Minibinder design against complex I intermediate-associated protein 30

The site on complex I intermediate-associated protein 30 from Sordariomycetes posed a problem of mixed chemistry. It was built largely from loops, in which positively charged arginines lay among exposed backbone groups, a few acids and patches of nonpolar side chains. A 64-residue minibinder had to cover this surface while compensating the polar groups from which it displaced water. All structures and binding outcomes here came from computational prediction, and none was measured.

Target sequence: MPPDWKLLYLYGGDNPWDSSLWTDSDDRVRGGKSQSHLHCESPEKAEFFGNLDITALGGAGFASQRTLGTLDLDLSQYDGLAIKVLKSDSKKYTVTIKDEILPPREDGRDQSTISWEFDFVPEAGEVKIPWDQFKATYRGRDKTDAKPLDIANIKRISFMMRSFFGTQSGDFSFTVGYLAAFSNRRDSSDSDVSFRKEHAASPAPAPAKPSSWLGWLCGWDRRA

Starting binder sequence: DDDDDEDDEGLSEEELEAKFEREIARIEKDFEEPPGEDDDALLRLLLEAAAGRYLEKRERRRRR

Structure prediction before any mutation:
Amino acid sequence: MPPDWKLLYLYGGDNPWDSSLWTDSDDRVRGGKSQSHLHCESPEKAEFFGNLDITALGGAGFASQRTLGTLDLDLSQYDGLAIKVLKSDSKKYTVTIKDEILPPREDGRDQSTISWEFDFVPEAGEVKIPWDQFKATYRGRDKTDAKPLDIANIKRISFMMRSFFGTQSGDFSFTVGYLAAFSNRRDSSDSDVSFRKEHAASPAPAPAKPSSWLGWLCGWDRRA
Amino acid sequence: DDDDDEDDEGLSEEELEAKFEREIARIEKDFEEPPGEDDDALLRLLLEAAAGRYLEKRERRRRR
């Protein structure tokens, strides 16, 4: 596999995995029984694994691992994310990024923001995910009128195992060698490879609602 | 064929769709308060689970 790109390793590669930089975000907050873990037996790889339960919540379930806190990543010199997959169980996974995290509400709960998602069935090898392959969602629905992903301000990255219309459940495991940003070789640059810290508090614009739920569902097959 | 809690087998396609839309509305109402990040993920999955059940029932009816 000839390298036609330049990598900025975010986790793995020349930037060792550290499970303490990740935390679970599972459906147990609403009474689900799913569990996820991110385990780093060595600094060169991480295993995202656990159990997805869909019996406690009527066919719904999710287990996810997300970066802890708020990242300050400027990836504007890169063309997308790259994942080196070492092992997979052939289940369907989601990579999610956020470019906005809002302050907690008065009651201490986090506010909703757009999630940018990419679904895939990992196979051993390298997966390139250009920025335009991430799809915006808000409050459970596609957000086709979202502002473009702000790749200069990546605040969170997540791996998620979810039920996908109740079609998968049970033990899952996905082993990652690295998670990186990539750019094509022609775009070589001495871009900043370190995290930057910035104040993240900005009001999100009000999201537009879909005209009908069935229209939203048909959009999953492209168009009605 | 009658092991569900509702009489869905006796519904017309229009009645099945109306029942599905009421279920969706009920799920969305439960999340009407500003949700946390975990609530957003769960909302999507509850909507997907309801849609999966509806689509399966509709396809069985259309195949008959």
């Amino acid at each position: 596999m000839p390298p036609d790109w330049k990598l900025l390793y975010l986790y793995g590669g020349d930037n060792p995995w550290d499970s303490s930089l990740w935390t679970d975000s599972d459906d147990r907050v609403r009474g689900g029984k799913s569990q996820s873990h991110l385990h780093c037996e060595s600094p060169e790889k991480a295993e995202f694994f656990g159990n997805l339960d869909i019996t406690a919540l009527g066919g719904a379930g999710f287990a996810s691992q997300r970066t802890l806190g708020t990242l300050d990543l400027d990836l504007s010199q890169y063309d997308g994310l790259a994942i080196k997959v070492l092992k997979s169980d052939s289940k369907k996974y989601t990579v999610t990024i956020k470019d906005e995290i809002l302050p907690p509400r008065e009651d201490g709960r986090d506010q909703s923001t757009i999630s940018w998602e990419f679904d895939f069935v990992p196979e051993a090898g390298e997966v390139k995910i250009p920025w335009d392959q991430f799809k915006a969602t808000y409050r459970g629905r596609d957000k086709t009128d979202a502002k473009p992903l702000d790749i200069a301000n990546i605040k969170r990255i997540s791996f998620m195992m979810r039920s996908f219309f109740g079609t998968q459940s049970g033990d899952f495991s996905f082993t990652v060698g690295y998670l990186a940003a990539f750019s094509n070789r022609r775009d070589s640059s001495d871009s900043d490879v370190s995290f930057r810290k910035e104040h993240a508090a900005s009001p999100a614009p009000a999201p537009a609602k879909p005209s009908s739920w069935l229209g939203w569902l048909c959009g999953w097959d492209r168009r009605a | 064929d009658d092991d569900d809690d509702e009489d869905d087998e006796g519904l017309s396609e229009e009645e099945l769709e109306a029942k599905f839309e009421r279920e969706i509305a009920r799920i969305e109402k439960d999340f009407e308060e500003p949700p946390g990040e975990d609530d957003d993920a769960l909302l999507r999955l509850l909507l997907e689970a309801a849609a999966g059940r509806y689509l399966e029932k509709r396809e069985r009816r259309r195949r008959r």

The starting binder met the target mainly through helix 3, with further contacts from helix 2 and the loop between them. Each trial mutated the parent, meaning the highest-ranked design at that point, and was compared with it.

Trial 1. L43K, in helix 3, increased predicted affinity. The binder's Leu43 had rested against target Arg139, whereas Lys43 formed a hydrogen bond to that residue's backbone. Binder Glu37 also gained a salt bridge to target Lys98. A lysine beside an arginine may seem unfavorable, but its amine can donate to a backbone carbonyl, which probably suited this exposed loop. The mutation was carried forward.

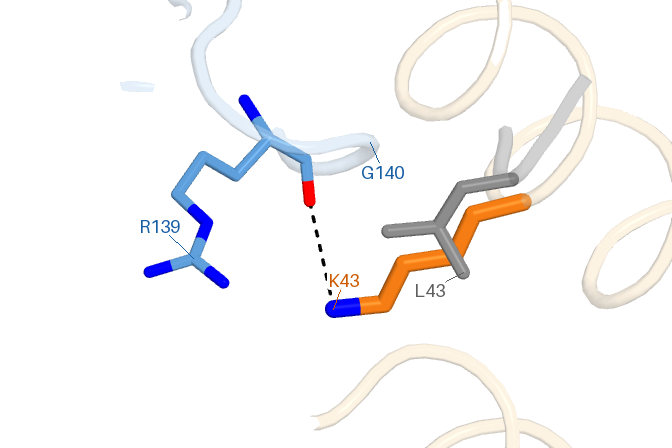
L43K beside target Arg139 and Gly140, with the old side chain in gray, the new one in orange and target residues in blue. Throughout, dashed lines are the polar contacts of just the one model drawn; the description keeps to bonds found in a majority of the models.

Trial 2. With F20N in helix 2, the design was expected to be a weaker binder. Phe20 had only grazed target Leu217, and the asparagine variant could not be placed reliably on the target. So marginal a contact did not explain the loss, although asparagine's poor helix propensity may have contributed. The parent was retained.

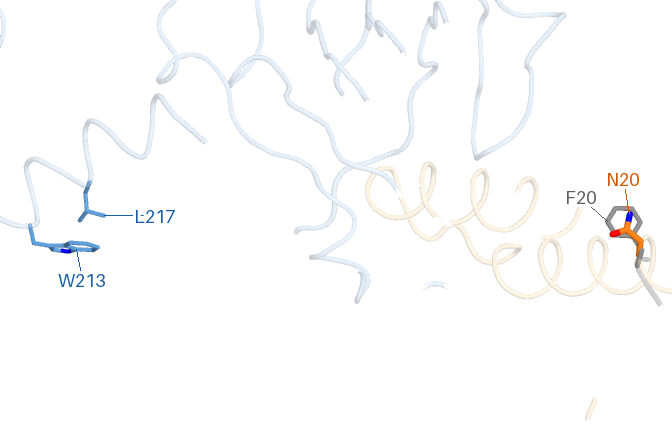
F20N near target Trp213 and Leu217.

Trial 3. The helix 3 pair L42Y and L47E was predicted to impair binding severely. Leu42 had lain against target Arg30 and Leu57, while Leu47 had made glancing contact with target Arg141. The variant gave no dependable binding geometry. Tyrosine may have been too bulky for its space, or glutamate may have been costly to strip of water, but the effects could not be separated. Both mutations were dropped.

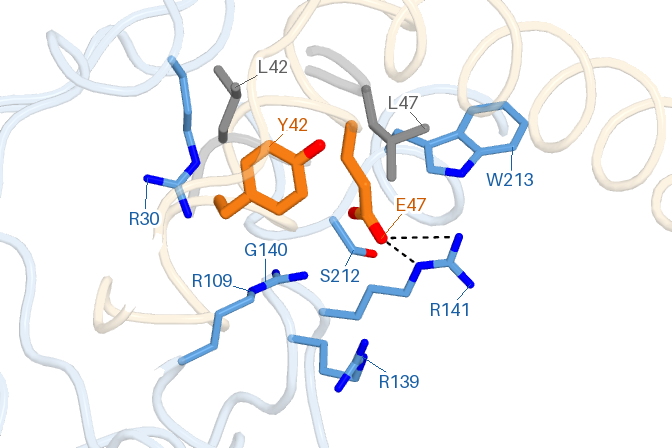
L42Y and L47E with target Arg30, Arg109, Arg139, Arg141 and Trp213.

Trial 4. Combining P35E in the loop with E56R in helix 3 was expected to enhance affinity. Pro35 had contacted target Arg139 and made a backbone hydrogen bond to target Ser112; Glu35 only brushed these residues and target Arg105, Arg109 and Asp110. Glu56 had lacked a stable partner, whereas Arg56 hydrogen-bonded to the backbone of target Phe165. Binder Phe20 also settled against target Leu217. The new hydrogen bond or the placement of an acid near several arginines could have accounted for the gain. Both mutations entered the parent.

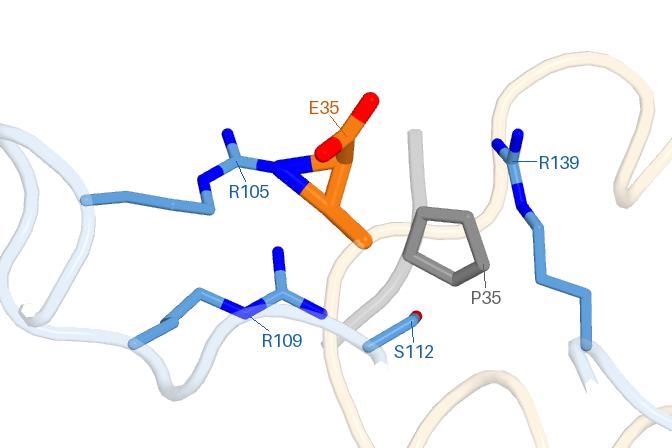
P35E among target Arg105, Arg109, Ser112 and Arg139.

Trial 5. E37D and L45K, both in helix 3, sharply decreased predicted affinity. In the parent, Glu37 formed salt bridges with target Arg66, Lys98 and Arg156, and Leu45 sat against target Ala60, Phe62 and Arg162. The variant's placement was too uncertain to assign contacts. The shorter aspartate may have fallen short of the basic cluster, while lysine would have brought a positive charge into a largely nonpolar spot beside an arginine. Neither was kept.

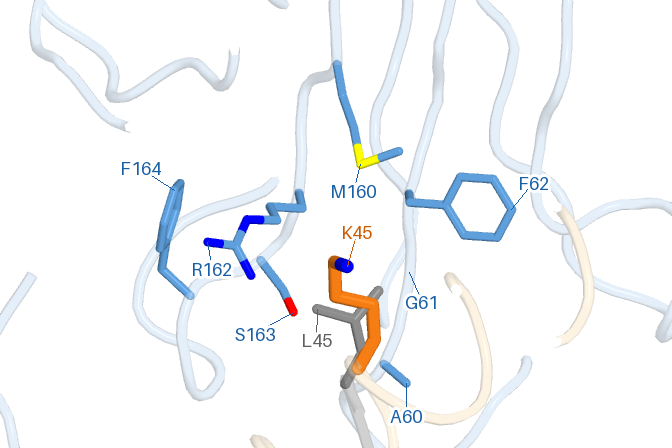
L45K with target Ala60, Gly61, Phe62, Met160, Arg162 and Phe164.

Trial 6. F20L left predicted affinity essentially unchanged. Phe20 had by now been lying against target Trp213 and Leu217, and Leu20 held no persistent contact. The ring's contacts therefore seemed dispensable. Set beside trial 2, this suggested that a nonpolar, helix-compatible residue mattered more here than reaching the target. The parent kept Phe20.

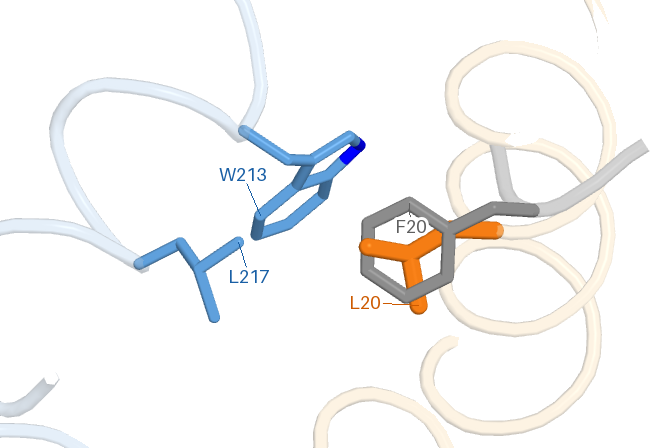
F20L alongside target Trp213 and Leu217.

Trial 7. The L45V variant was expected to be a stronger binder. Val45 preserved leucine's contacts with target Ala60, Phe62 and Arg162 and added Gly61. Elsewhere, binder Phe31 met target Arg30 and binder Glu35 formed a salt bridge with target Arg109, while binder Ala49 lost touch with target Gly59. A shorter nonpolar side chain plausibly let helix 3 fit more closely against this target loop. The variant became the parent.

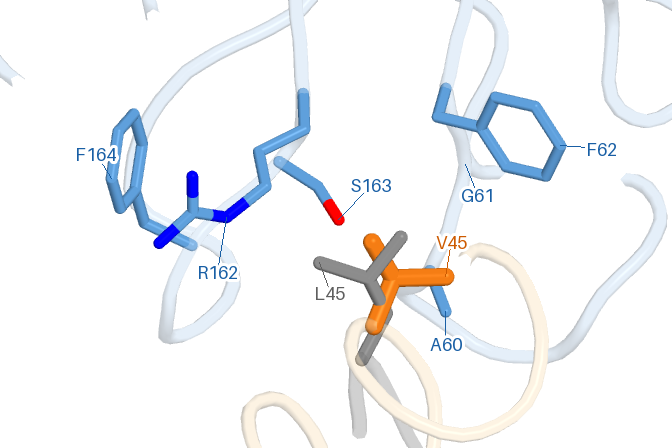
L45V with target Ala60, Gly61, Phe62 and Arg162.

Trial 8. A51V, farther along helix 3, ranked level with the parent. Ala51 had touched target Phe165, Trp216 and Trp220, but Val51 retained only Phe165. Extra nonpolar bulk thus bought no additional contact with these aromatic residues, and the tryptophan contacts apparently counted for little. Alanine stayed.

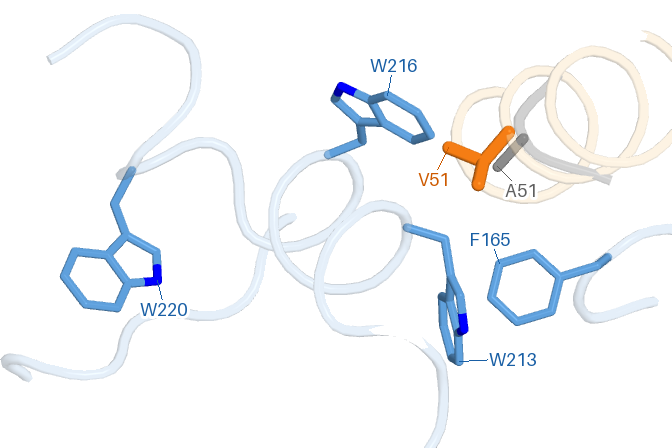
A51V near target Phe165, Trp213, Trp216 and Trp220.

Trial 9. Together, P34A in the loop and R44K in helix 3 were predicted to improve binding. Pro34 had leaned on target Arg139, whereas Ala34 made a backbone hydrogen bond to it, and binder Gly36 gained one to target Ser112. Lys44 kept arginine's salt bridge to target Glu117 and its contact with Gly140. It lost the bridge to target Asp142 and no longer pressed against Arg162, though it remained near that like charge. The Phe31 and Glu35 contacts gained in trial 7 disappeared, as did that of binder Leu46 with target Ala60. Replacing proline frees a backbone NH and relaxes the chain, which may have helped the loop pair with the target, but neither mutation was tested alone. Both were carried forward.

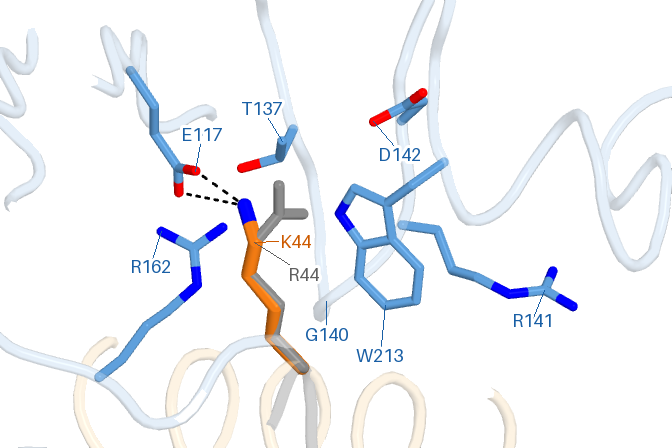
R44K with target Glu117, Gly140, Asp142 and Arg162.

Trial 10. E28W in helix 2 with E48V in helix 3 was expected to reduce affinity greatly. Glu28 had formed a salt bridge with target Arg141, and Glu48 with target Arg162. Trp28 still lay against Arg141, and Val48 against target Phe164 and Phe165, but the charge pairing was gone. Among other shifts, binder Phe31 lost its backbone hydrogen bond to target Arg139. Nonpolar contact apparently could not replace the acids, although the share due to each remained unknown. The parent stood.

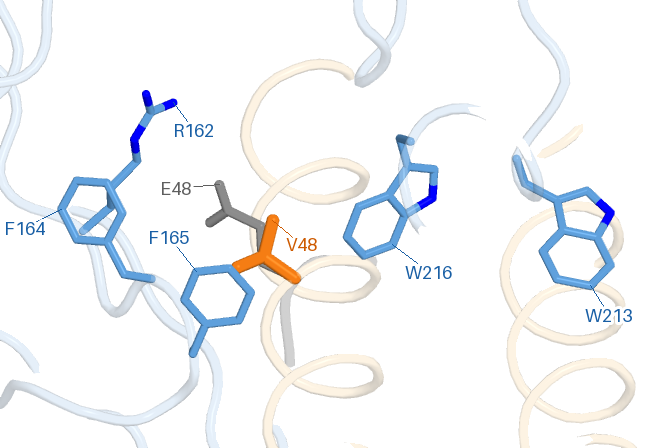
E48V beside target Arg162, Phe164 and Phe165.

Trial 11. Pairing F20L with E35D made little difference to predicted affinity. Leu20 again gave up the contact with target Leu217. Glu35 had formed a salt bridge with target Arg105; Asp35 bridged to Arg139 instead, hydrogen-bonded to Ser112 and touched Arg105 and Gln111. Binder Asp39 also gained a salt bridge to target Arg109, while binder Glu37 came near the like charge of target Asp110. The richer network brought no clear net benefit, and the mutations were not adopted.

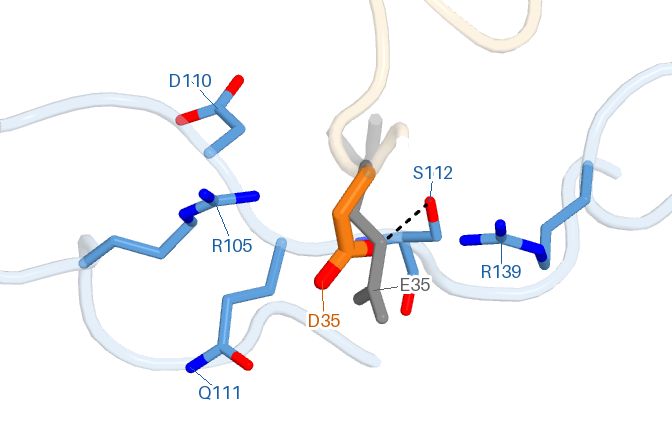
E35D among target Arg105, Gln111, Ser112 and Arg139.

Trial 12. A variant carrying E37R and L47F ranked lower. Glu37's salt bridges to target Arg66 and Arg156 were lost, and Arg37 lay instead against target Arg105 and Arg109, close to the latter's positive charge. Phe47 kept leucine's contact with target Arg141 and added Gly140, while binder Glu32 lost its backbone hydrogen bond to target Arg139. Charge reversal in such basic surroundings was the likelier cause, though the trial did not isolate it. Both mutations were discarded.

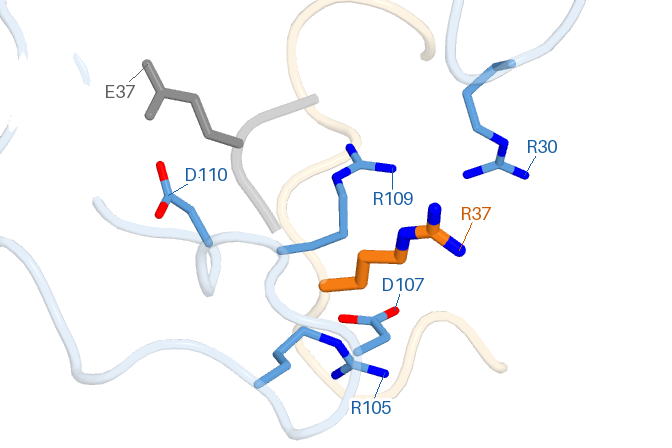
E37R near target Arg105, Arg109 and Asp110, with the old binder laid onto the new pose.

Trial 13. After I24Y in helix 2 and E32Q in the loop, predicted affinity held about steady. Ile24 had scarcely reached target Arg141, whereas Tyr24 hydrogen-bonded to it and met target Trp213. Binder Leu47 lost its own contact with Arg141, perhaps offsetting this. Gln32 preserved the backbone hydrogen bond to target Arg139, an interaction that needs no side-chain charge. The parent was unchanged.

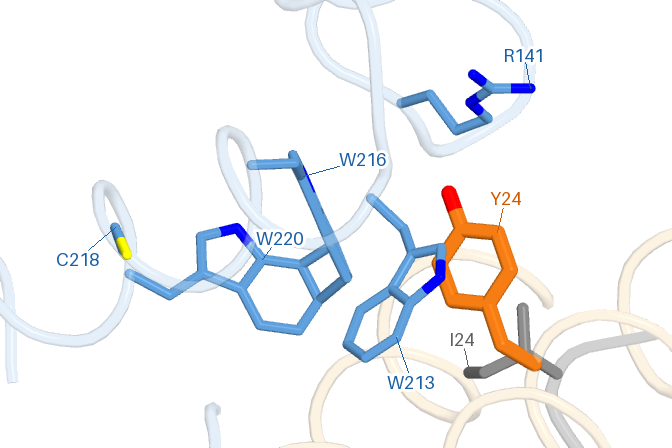
I24Y with target Arg141, Trp213, Trp216 and Trp220.

Trial 14. F20Y plus G52I, the latter in helix 3, decreased predicted affinity. Tyr20 did not maintain phenylalanine's contact with target Leu217. Ile52 pressed against target Phe165, which glycine had only skimmed. Around it, the hydrogen bond to the Phe165 backbone passed from binder Arg56 to Glu48, and binder Glu48 and Leu55 lost contact with target Phe164 and Leu217, respectively. Bulk at position 52 may have displaced this end of the helix, though a cost from the tyrosine could not be excluded. Neither mutation was retained.

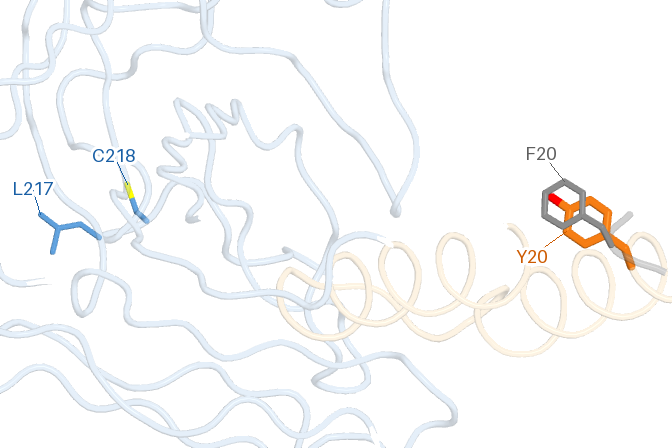
F20Y beside target Leu217 and Cys218.

Trial 15. The combination of E28D and E35V was expected to bind about as well as the parent. Asp28 maintained the salt bridge to target Arg141 despite its shorter reach. Val35 exchanged the bridge to target Arg105 for contact with Arg139, which gained a salt bridge from binder Asp40 and lost its backbone hydrogen bond with binder Glu32. Position 28 thus seemed to accept either acid, and position 35 seemed not to require one. The parent remained in place.

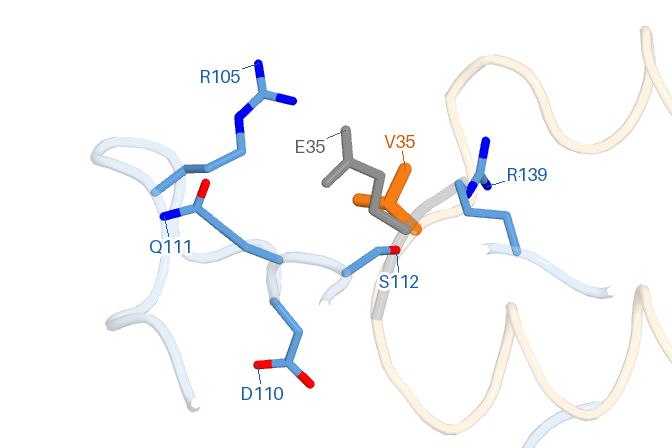
E35V with target Arg105, Gln111, Ser112 and Arg139.

The best design overall came from trial 9 and carried P34A, P35E, L43K, R44K, L45V and E56R. It ranked far higher than the starting binder, and its interface was predicted with confidence.

Final binder sequence: DDDDDEDDEGLSEEELEAKFEREIARIEKDFEEAEGEDDDALKKVLLEAAAGRYLRKRERRRRR

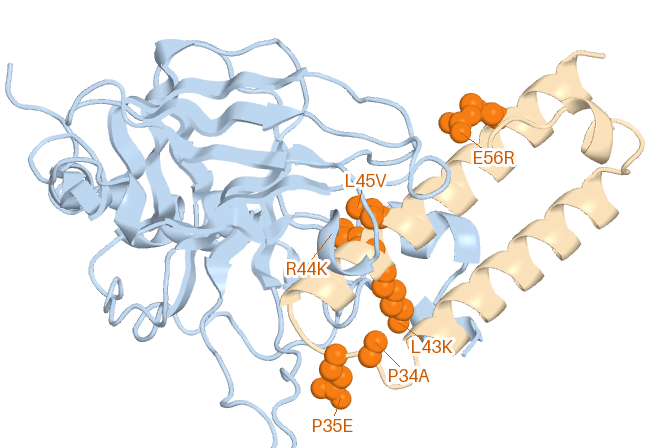
The whole final complex, with the target in pale blue, the binder in pale orange and side chains that differ from the start as orange spheres.

The predictions favored a binder that met the target's arginines with acids: Glu37 facing target Arg66 and Arg156, Glu48 facing Arg162, and either acid at position 28 facing Arg141. They also favored a compact nonpolar residue at binder position 45, where valine outranked leucine against target Ala60, Gly61 and Phe62. Binder Ala41 and Leu42 adjoined that patch, and Asp38, Asp39 and Asp40 supplied polar contacts, though of these only Leu42 was varied.

Hydrogen bonds involving backbone were the other favored feature. Binder Lys43 reached the backbone of target Arg139 and, on the evidence of paired mutations only, so did a preference extend to Arg56 at the Phe165 backbone and to a proline-free binder loop alongside target Ser112 and Arg139. Binder position 35 tolerated glutamate, aspartate or valine, and position 20 either phenylalanine or leucine. The predictions disfavored asparagine at 20 and, again within pairs, shortening or reversing the acid at 37, removing the acids at 28 and 48, placing charge at 45 or 47, and adding bulk at 42 or 52.